# Side-chain changes in a minibinder for a bacterial 8-oxo-dGTP diphosphatase

The starting design is an 81-residue minibinder that lays two helices against a bacterial 8-oxo-dGTP diphosphatase. All structures and binding effects described here come from prediction, not experiment.

Target sequence: MREVVGAAVVRGGAVLACRRTAPPEAAGRWEFPGGKVESGETPEAALTREVVEELGCTVVVEHWLDGAAAIGGSHRLRVAVVRLDEGEPRPVEHDAVRWLGADQLDEVDWLEPDRPFLAELAEVLRQDRGDRRDR

Starting binder: GEREELERAFEEFKRERRAIVRRFYRRYIALLEAYRRARARDPGGGEVRALASLLSIFRRLFAAMSDSFYRRAQSFRERLQ

Structure prediction before any mutation:
């Protein structure tokens, strides 16, 4: 099984969802940005690299969400909560991005492999929003 | 037609952009690793300060490049509408 990583970019109680343009079966559906872990690369390094490549910004990995999801017969997705470090998301290959709060996660059509992570992510987002109010 | 040619140009732009960003990021990571090693050897040294300055420059250049690629992608999408 090849590893794929996805970045749940969290800010202000919301996560960044990115709309795919390709291939035809994924076009118009939404995902966590990310990609394959390369030979000799840690999952954290792959995640940071993919966010730079896809969004032109850097992130810090906070923690991995529980579990993994199959992508077809050959790949396995893991998703980590990350925070913006430098820059703002500047998508080129994704044609739309949205910041979604915990109660908004079902407003977009997520790719199937991303869906198992949404319940835990919603809880992360509620806690992030609560932390900001306490400040 | 002209639309198909524009679509091919956009795909080529995206492919070329990925290659450029990837080469730039590899250099950035190499610089970051050099910074970490220098910091482990002598955290207050001049090498650490010089590498930190170079990292700051790389970040600014990358931000400008990313913004330029973003605007070009938006231009392609507007022309394809």
């Amino acid at each position: 099984m090849r590893e794929v990583v996805g970045a749940a970019v969290v800010r202000g109680g919301a996560v960044l969802a990115c709309r795919r343009t390709a291939p035809p079966e994924a076009a118009g559906r939404w995902e966590f940005p990310g990609g394959k872990v390369e030979s000799g690369e840690t999952p954290e390094a792959a995640l940071t690299r993919e966010v730079v490549e896809e969004l032109g910004c850097t992130v810090v990995v906070e923690h991995w969400l529980d579990g993994a999801a199959a992508i077809g017969g050959s790949h396995r997705l893991r998703v980590a909560v990350v925070r913006l470090d430098e820059g703002e998301p500047r998508p080129v290959e994704h044609d739309a991005v949205r910041w979604l709060g915990a109660d908004q996660l079902d407003e977009v059509d997520w790719l199937e492999p991303d869906r198992p992570f949404l319940a835990e992510l919603a809880e992360v987002l509620r806690q992030d929003r609560g932390d900001r109010r306490d400040r | 037609g002209e639309r198909e040619e524009l679509e091919r140009a956009f795909e080529e732009f995206k492919r070329e952009r990925r290659a450029i960003v990837r080469r730039f990021y590899r250099r950035y990571i190499a610089l970051l690793e050099a910074y970490r090693r220098a910091r482990a050897r002598d955290p207050g040294g001049g090498e650490v300060r010089a590498l930190a300055s170079l990292l700051s420059i790389f970040r600014r250049l990358f931000a400008a490049m990313s913004d330029s690629f973003y605007r070009r992608a938006q231009s392609f999408r507007e022309r394809l509408q």

Binder helix 1 meets the target helix carrying R49, V52 and E53, and forms salt bridges with target E38 and E93. Helix 2 runs past target G56 and E86 and along the loop from R90 to H94. Mutations are always in the binder, and each variant is made from and compared with the template, the best design so far.

## The target loop and helix

R77N replaces an arginine that hydrogen-bonds to the backbone of target V92 and E93 and packs against D95. The variant ranks worse. Asparagine, probably too short to reach the loop, makes no lasting contact, and binder R17 loses its salt bridge to E93.

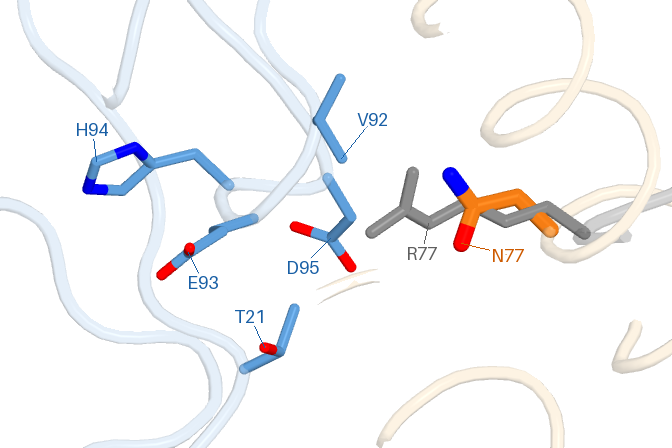
R77N near target V92, E93, H94 and D95, with the old side chain gray, the new one orange and target residues blue. The close-ups each come from a single predicted structure, whose polar contacts are dashed; the text counts only contacts that most of the models share.

R17I+Y25L+F62L alters an arginine touching target E53, V92 and E93, and aromatic rings on R49/V52 and V52/G56. It is expected to reduce affinity greatly. The new residues still pack, but I17 cannot make the E53 backbone hydrogen bond or E93 salt bridge. That loss or the smaller side chains could be responsible.

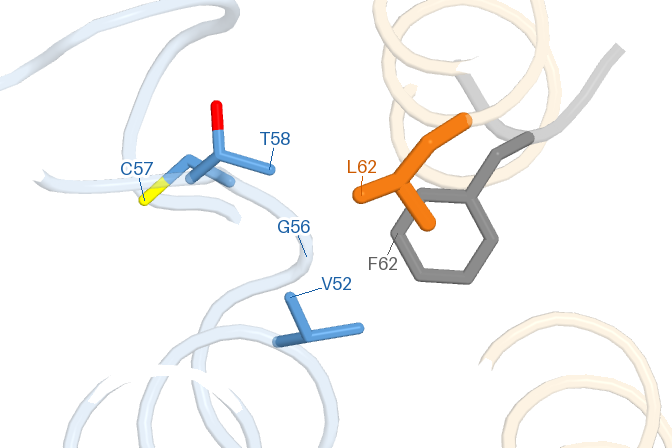
F62L with target V52, G56, C57 and T58.

In R22V+Y25K+Y70F, the original residues pair with target E38, rest on R49/V52 and cover R90/P91, respectively. The variant is far inferior by the score and has no reliable binding mode. Removing a salt bridge while placing lysine near target R49 may be costly, but the effects cannot be separated.

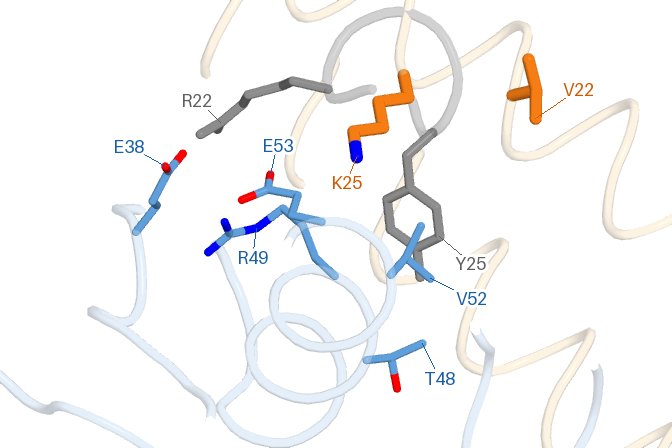
Y25K and R22V with target E38, T48, R49, V52 and E53.

## Helix 1 and its neighbors

Y28W enlarges a tyrosine that has no consistent target contact. This variant ranks better and becomes the template. W28 packs against target T58, while binder F62 gains contact with C57 and S66 with G56. The larger ring appears to span a gap that tyrosine leaves open.

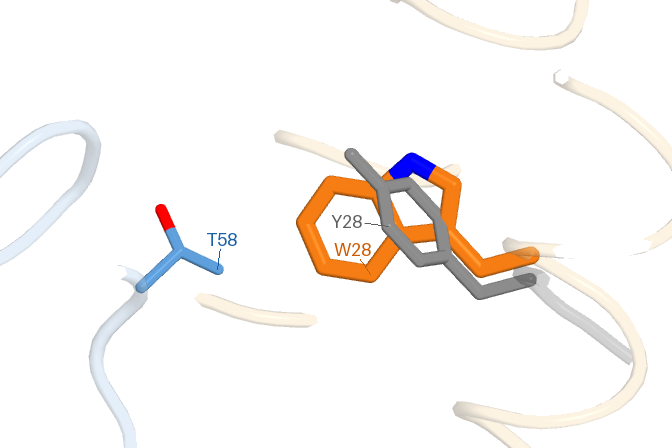
Y28W with target T58.

Y25F removes the hydroxyl from the ring lying on target R49 and V52. It is expected to reduce affinity. F25 keeps this packing and adds T48, so the contacts offer no explanation, although the comparison suggests that the hydroxyl matters.

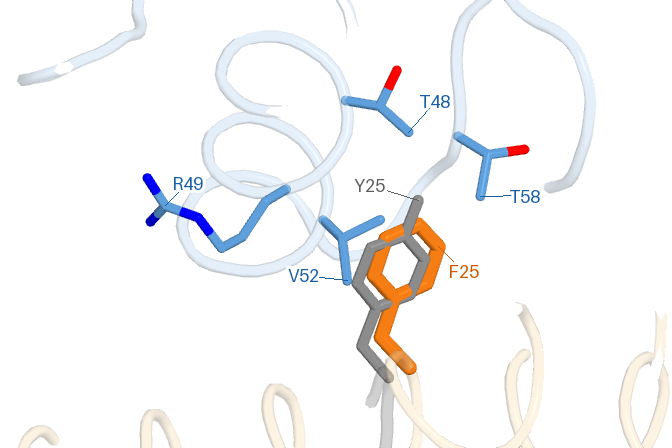
Y25F with target T48, R49, V52 and T58.

R22Y exchanges an arginine that now bridges target E38 and E53 while sitting close to the like-charged R49. The result ranks far worse. Y22 packs on R49 without the salt bridges, and binder F62 loses C57. Pairing with the glutamates apparently outweighs any repulsion from R49.

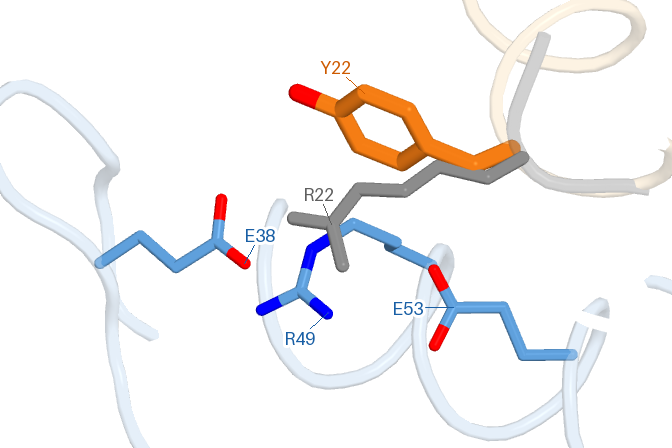
R22Y with target E38, R49 and E53.

## Helix 2 along the target loop

A73M lengthens the small side chain resting on target V92. By the score it is far inferior, and its placement on the target is uncertain. Methionine may be too long for this close approach.

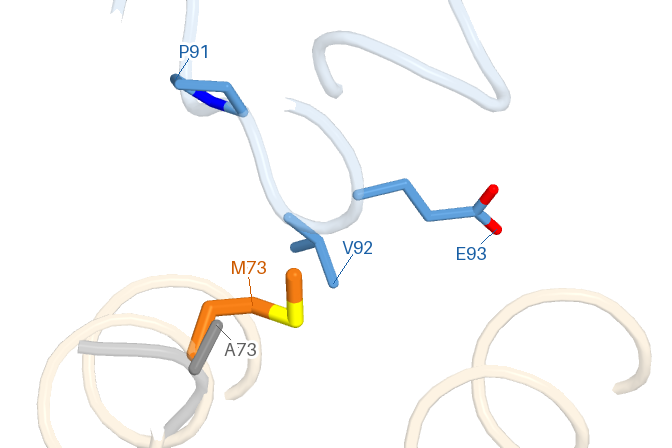
A73M, overlaid on the earlier design's pose, with target P91, V92 and E93.

Y70E puts an acid in place of the ring covering target R90 and P91. It ranks far worse, with no dependable model of the complex. Possible charge pairing with R90 seems a poor substitute for a broad packing surface.

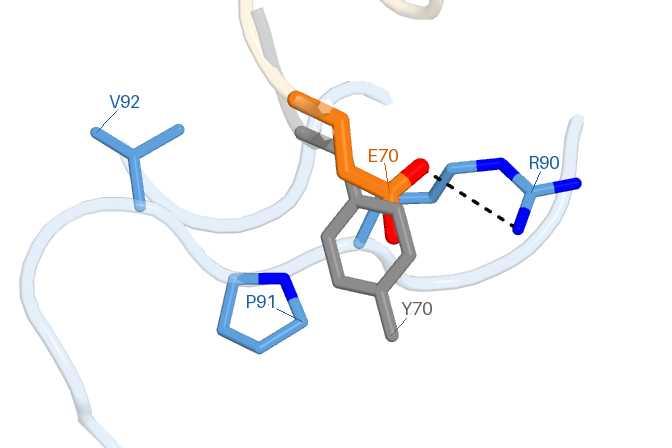
Y70E with target R90, P91 and V92.

D67E extends the acid paired with target R90. Predicted affinity is essentially unchanged, and the template stays. E67 keeps the salt bridge, suggesting that the flexible arginine accommodates either length.

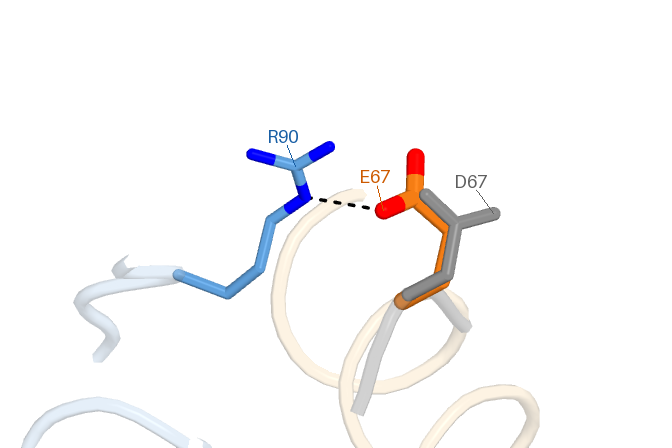
D67E with target R90.

## Contacts across both helices

R17K+R59Y+F62Y changes the arginine at target E53/V92/E93, the arginine paired with E86, and the ring on V52/G56/C57. A large reduction in affinity is expected. K17 preserves its contacts, but Y59 retains only packing. Y62 gains a hydrogen bond to the V52 backbone and loses C57, while binder S66 leaves G56. The missing E86 salt bridge and the added hydroxyl at 62 are both plausible causes.

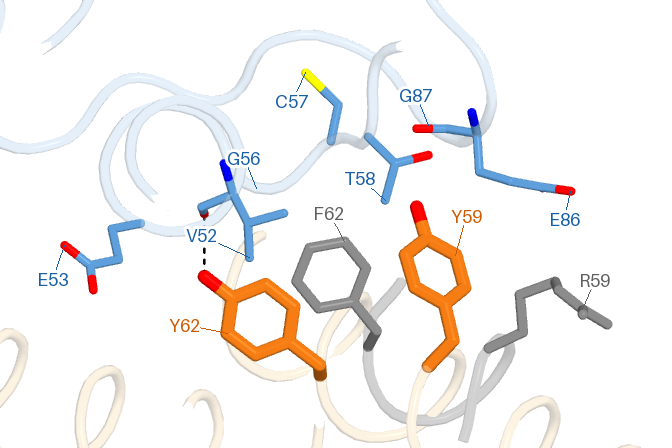
F62Y and R59Y with target V52, G56, C57, T58 and E86.

Y25E makes the residue over target R49 and V52 acidic. The variant ranks far worse and cannot be positioned with confidence. Glutamate probably covers V52 poorly and brings negative charge near target E53.

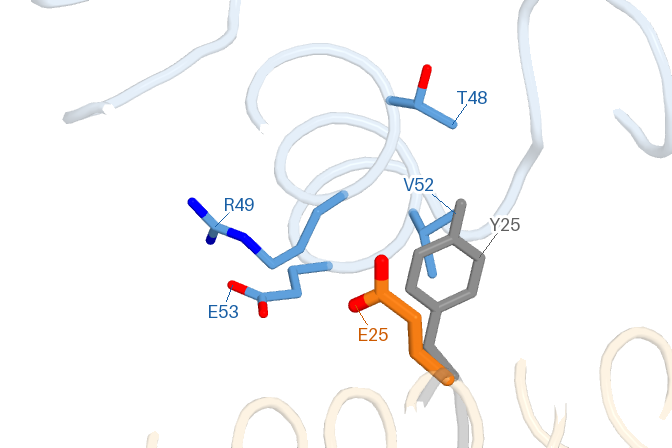
Y25E, overlaid on the earlier design's pose, with target T48, R49, V52 and E53.

K14T+W28Y+R77E replaces residues touching target E93, T58 and the V92–D95 stretch, respectively. It is far inferior by the score, and no convincing complex emerges. Reverting W28 and losing R77 are each unfavorable in earlier comparisons, and E77 may also repel the acidic loop. The share due to K14T is unknown.

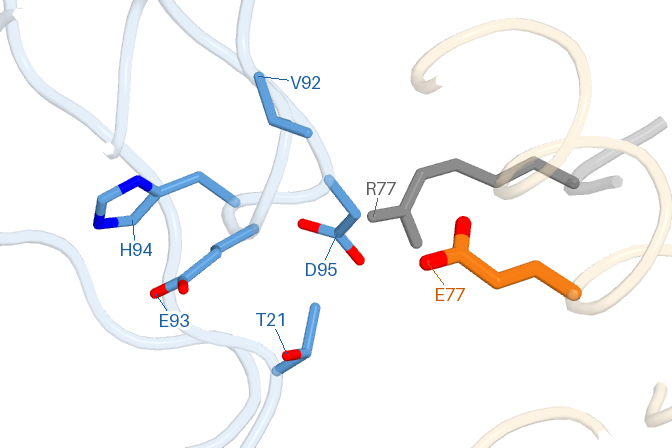
R77E with target V92, E93, H94 and D95.

A63H+Y70W+A73V enlarges an alanine with no stable contact, the ring on target R90/P91 and the alanine on V92. The combination is expected to enhance affinity and is carried forward as the template. H63 packs against and hydrogen-bonds to target E86, while W70 and V73 keep their predecessors' partners. Binder Y25 gains T48, and F62 trades G56 for T58 and E86. Binder K14 loses its packing on E93, and R17 its salt bridge there. Fuller packing and the new hydrogen bond may outweigh these losses, but no single mutation can be credited.

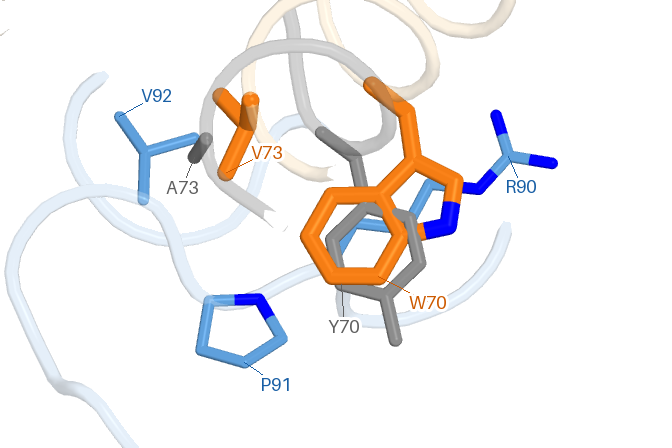
Y70W and A73V with target R90, P91 and V92.

## The glutamate cluster and G56

R18K+V21I+S66L alters an arginine now bridging target E50, E53, E54 and E93, a valine on V52, and a serine hydrogen-bonded to R90 and the G56 backbone. It ranks worse. K18 only packs on E53, I21 touches V52 and E53, and L66 packs on V52. Binder R59 gains a salt bridge to D85, but W28 loses E86 and F62 loses C57 and T58. Added bulk around V52 may displace these rings.

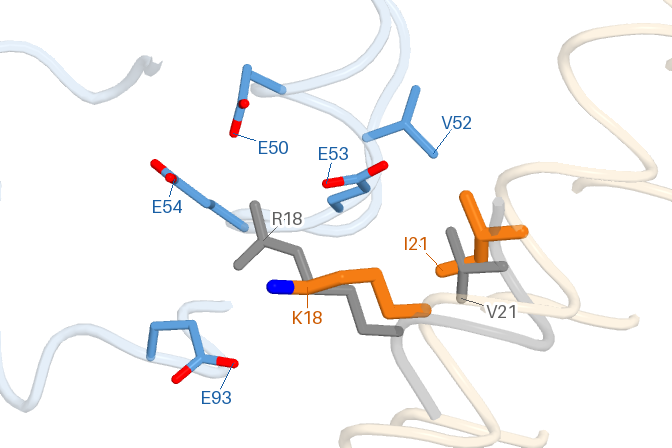
R18K and V21I with target E50, V52, E53, E54 and E93.

R18K alone changes just the arginine facing that glutamate cluster. The score is about level, so the template is retained. K18 packs on target E53 without salt bridges, suggesting that positive charge nearby is sufficient. The preceding decline therefore probably involves V21I, S66L or both.

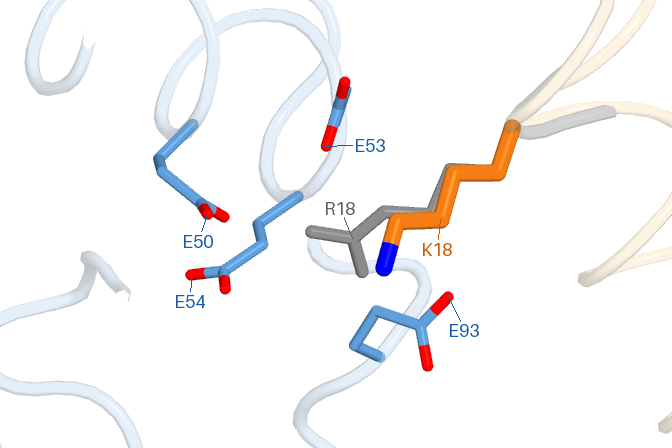
R18K with target E50, E53, E54 and E93.

R18D reverses the charge facing the same glutamates. It is expected to reduce affinity sharply, and the model yields no trustworthy arrangement. Given the tolerance for lysine, repulsion from the acidic cluster is the likely cause.

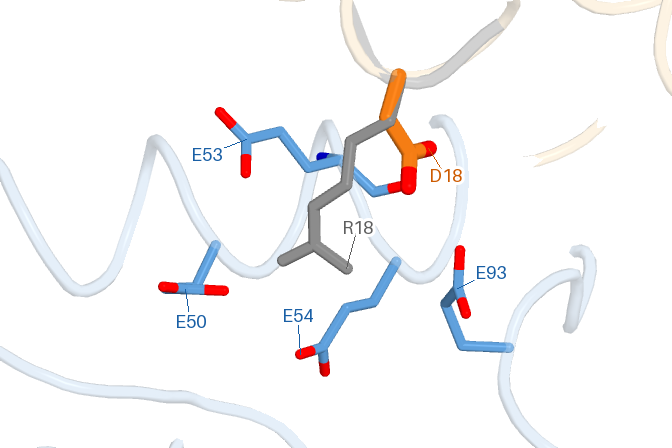
R18D, overlaid on the earlier design's pose, with target E50, E53, E54 and E93.

R17E replaces the arginine that hydrogen-bonds to the target E53 backbone and packs on V92. This variant is inferior by the score. E17 keeps only the packing, and binder S66 loses its bond to R90. Glutamate cannot donate the backbone hydrogen bond and probably suits the acidic surroundings poorly.

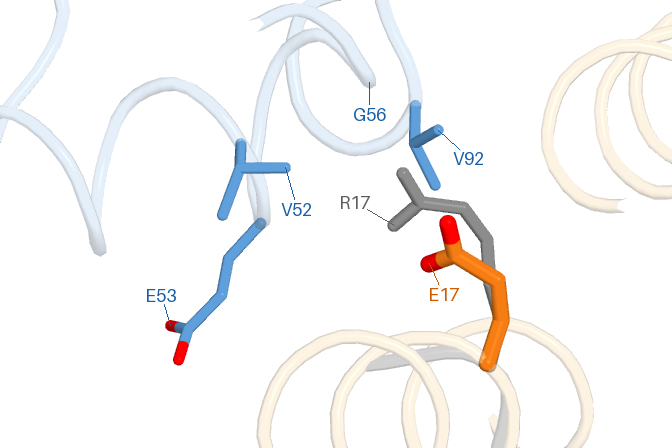
R17E with target V52, E53, G56 and V92.

S66T adds a methyl group to the serine bonded to target G56 and R90. It ranks about the same and is not adopted. T66 packs on G56 without those hydrogen bonds, and binder F62 regains G56, so packing may compensate.

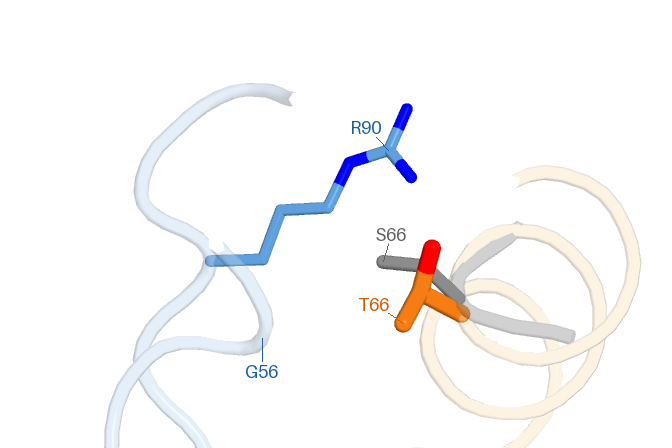
S66T with target G56 and R90.

K14R substitutes the lysine now lying against target V92. Little change in affinity is expected, and the template stands. R14 keeps V92 and pairs with E93, but binder R18 loses its bridges to E50 and E54, possibly cancelling the gain.

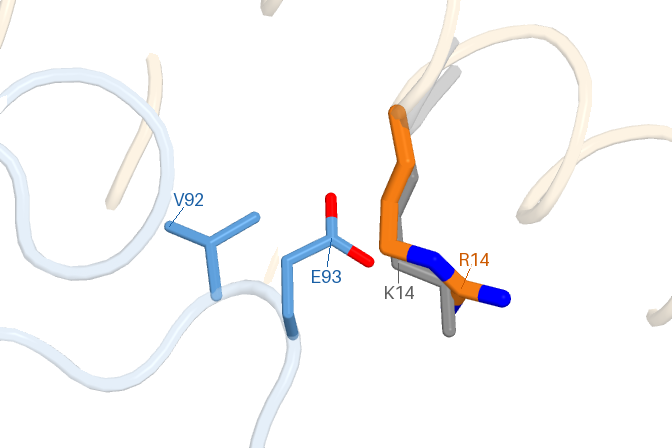
K14R with target V92 and E93.

## What the target favors

The best design overall carries Y28W+A63H+Y70W+A73V. It ranks far better than the start, and its interface is predicted with confidence.

Final binder: GEREELERAFEEFKRERRAIVRRFYRRWIALLEAYRRARARDPGGGEVRALASLLSIFRRLFHAMSDSFWRRVQSFRERLQ

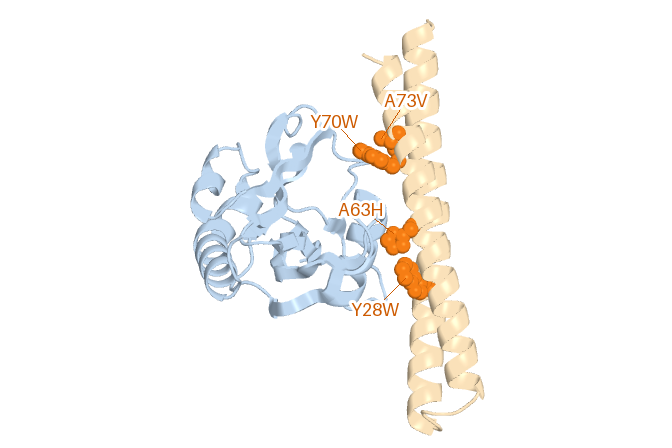
The final complex, with the target pale blue, the binder pale orange and side chains that differ from the start as orange spheres.

The predictions favor positive binder residues facing the target's acidic surface: R22 at E38/E53, arginine or lysine at 18 beside the glutamate cluster, and R17 and R77 reaching backbone groups at E53 and the V92 loop. Binder R59 and H63 engage E86, though neither is tested alone. Either acid at binder position 67 suits target R90, and either lysine or arginine serves at 14.

They also favor aromatic packing by the binder: Y25 on target T48/R49/V52, with its hydroxyl bonded to T48 in the final model; W28 on T58/E86; F62 on C57/T58/E86; and a large ring at 70 over R90/P91. Compact side chains fit at 73 (alanine or valine) and 66 (serine or threonine).

The changes to avoid, according to these models, are acids at binder positions 17, 18, 25 and 70, methionine at 73, loss of the Y25 hydroxyl, and the neutral replacements R22Y and R77N. Enlarging positions 21 and 66 together also appears unfavorable.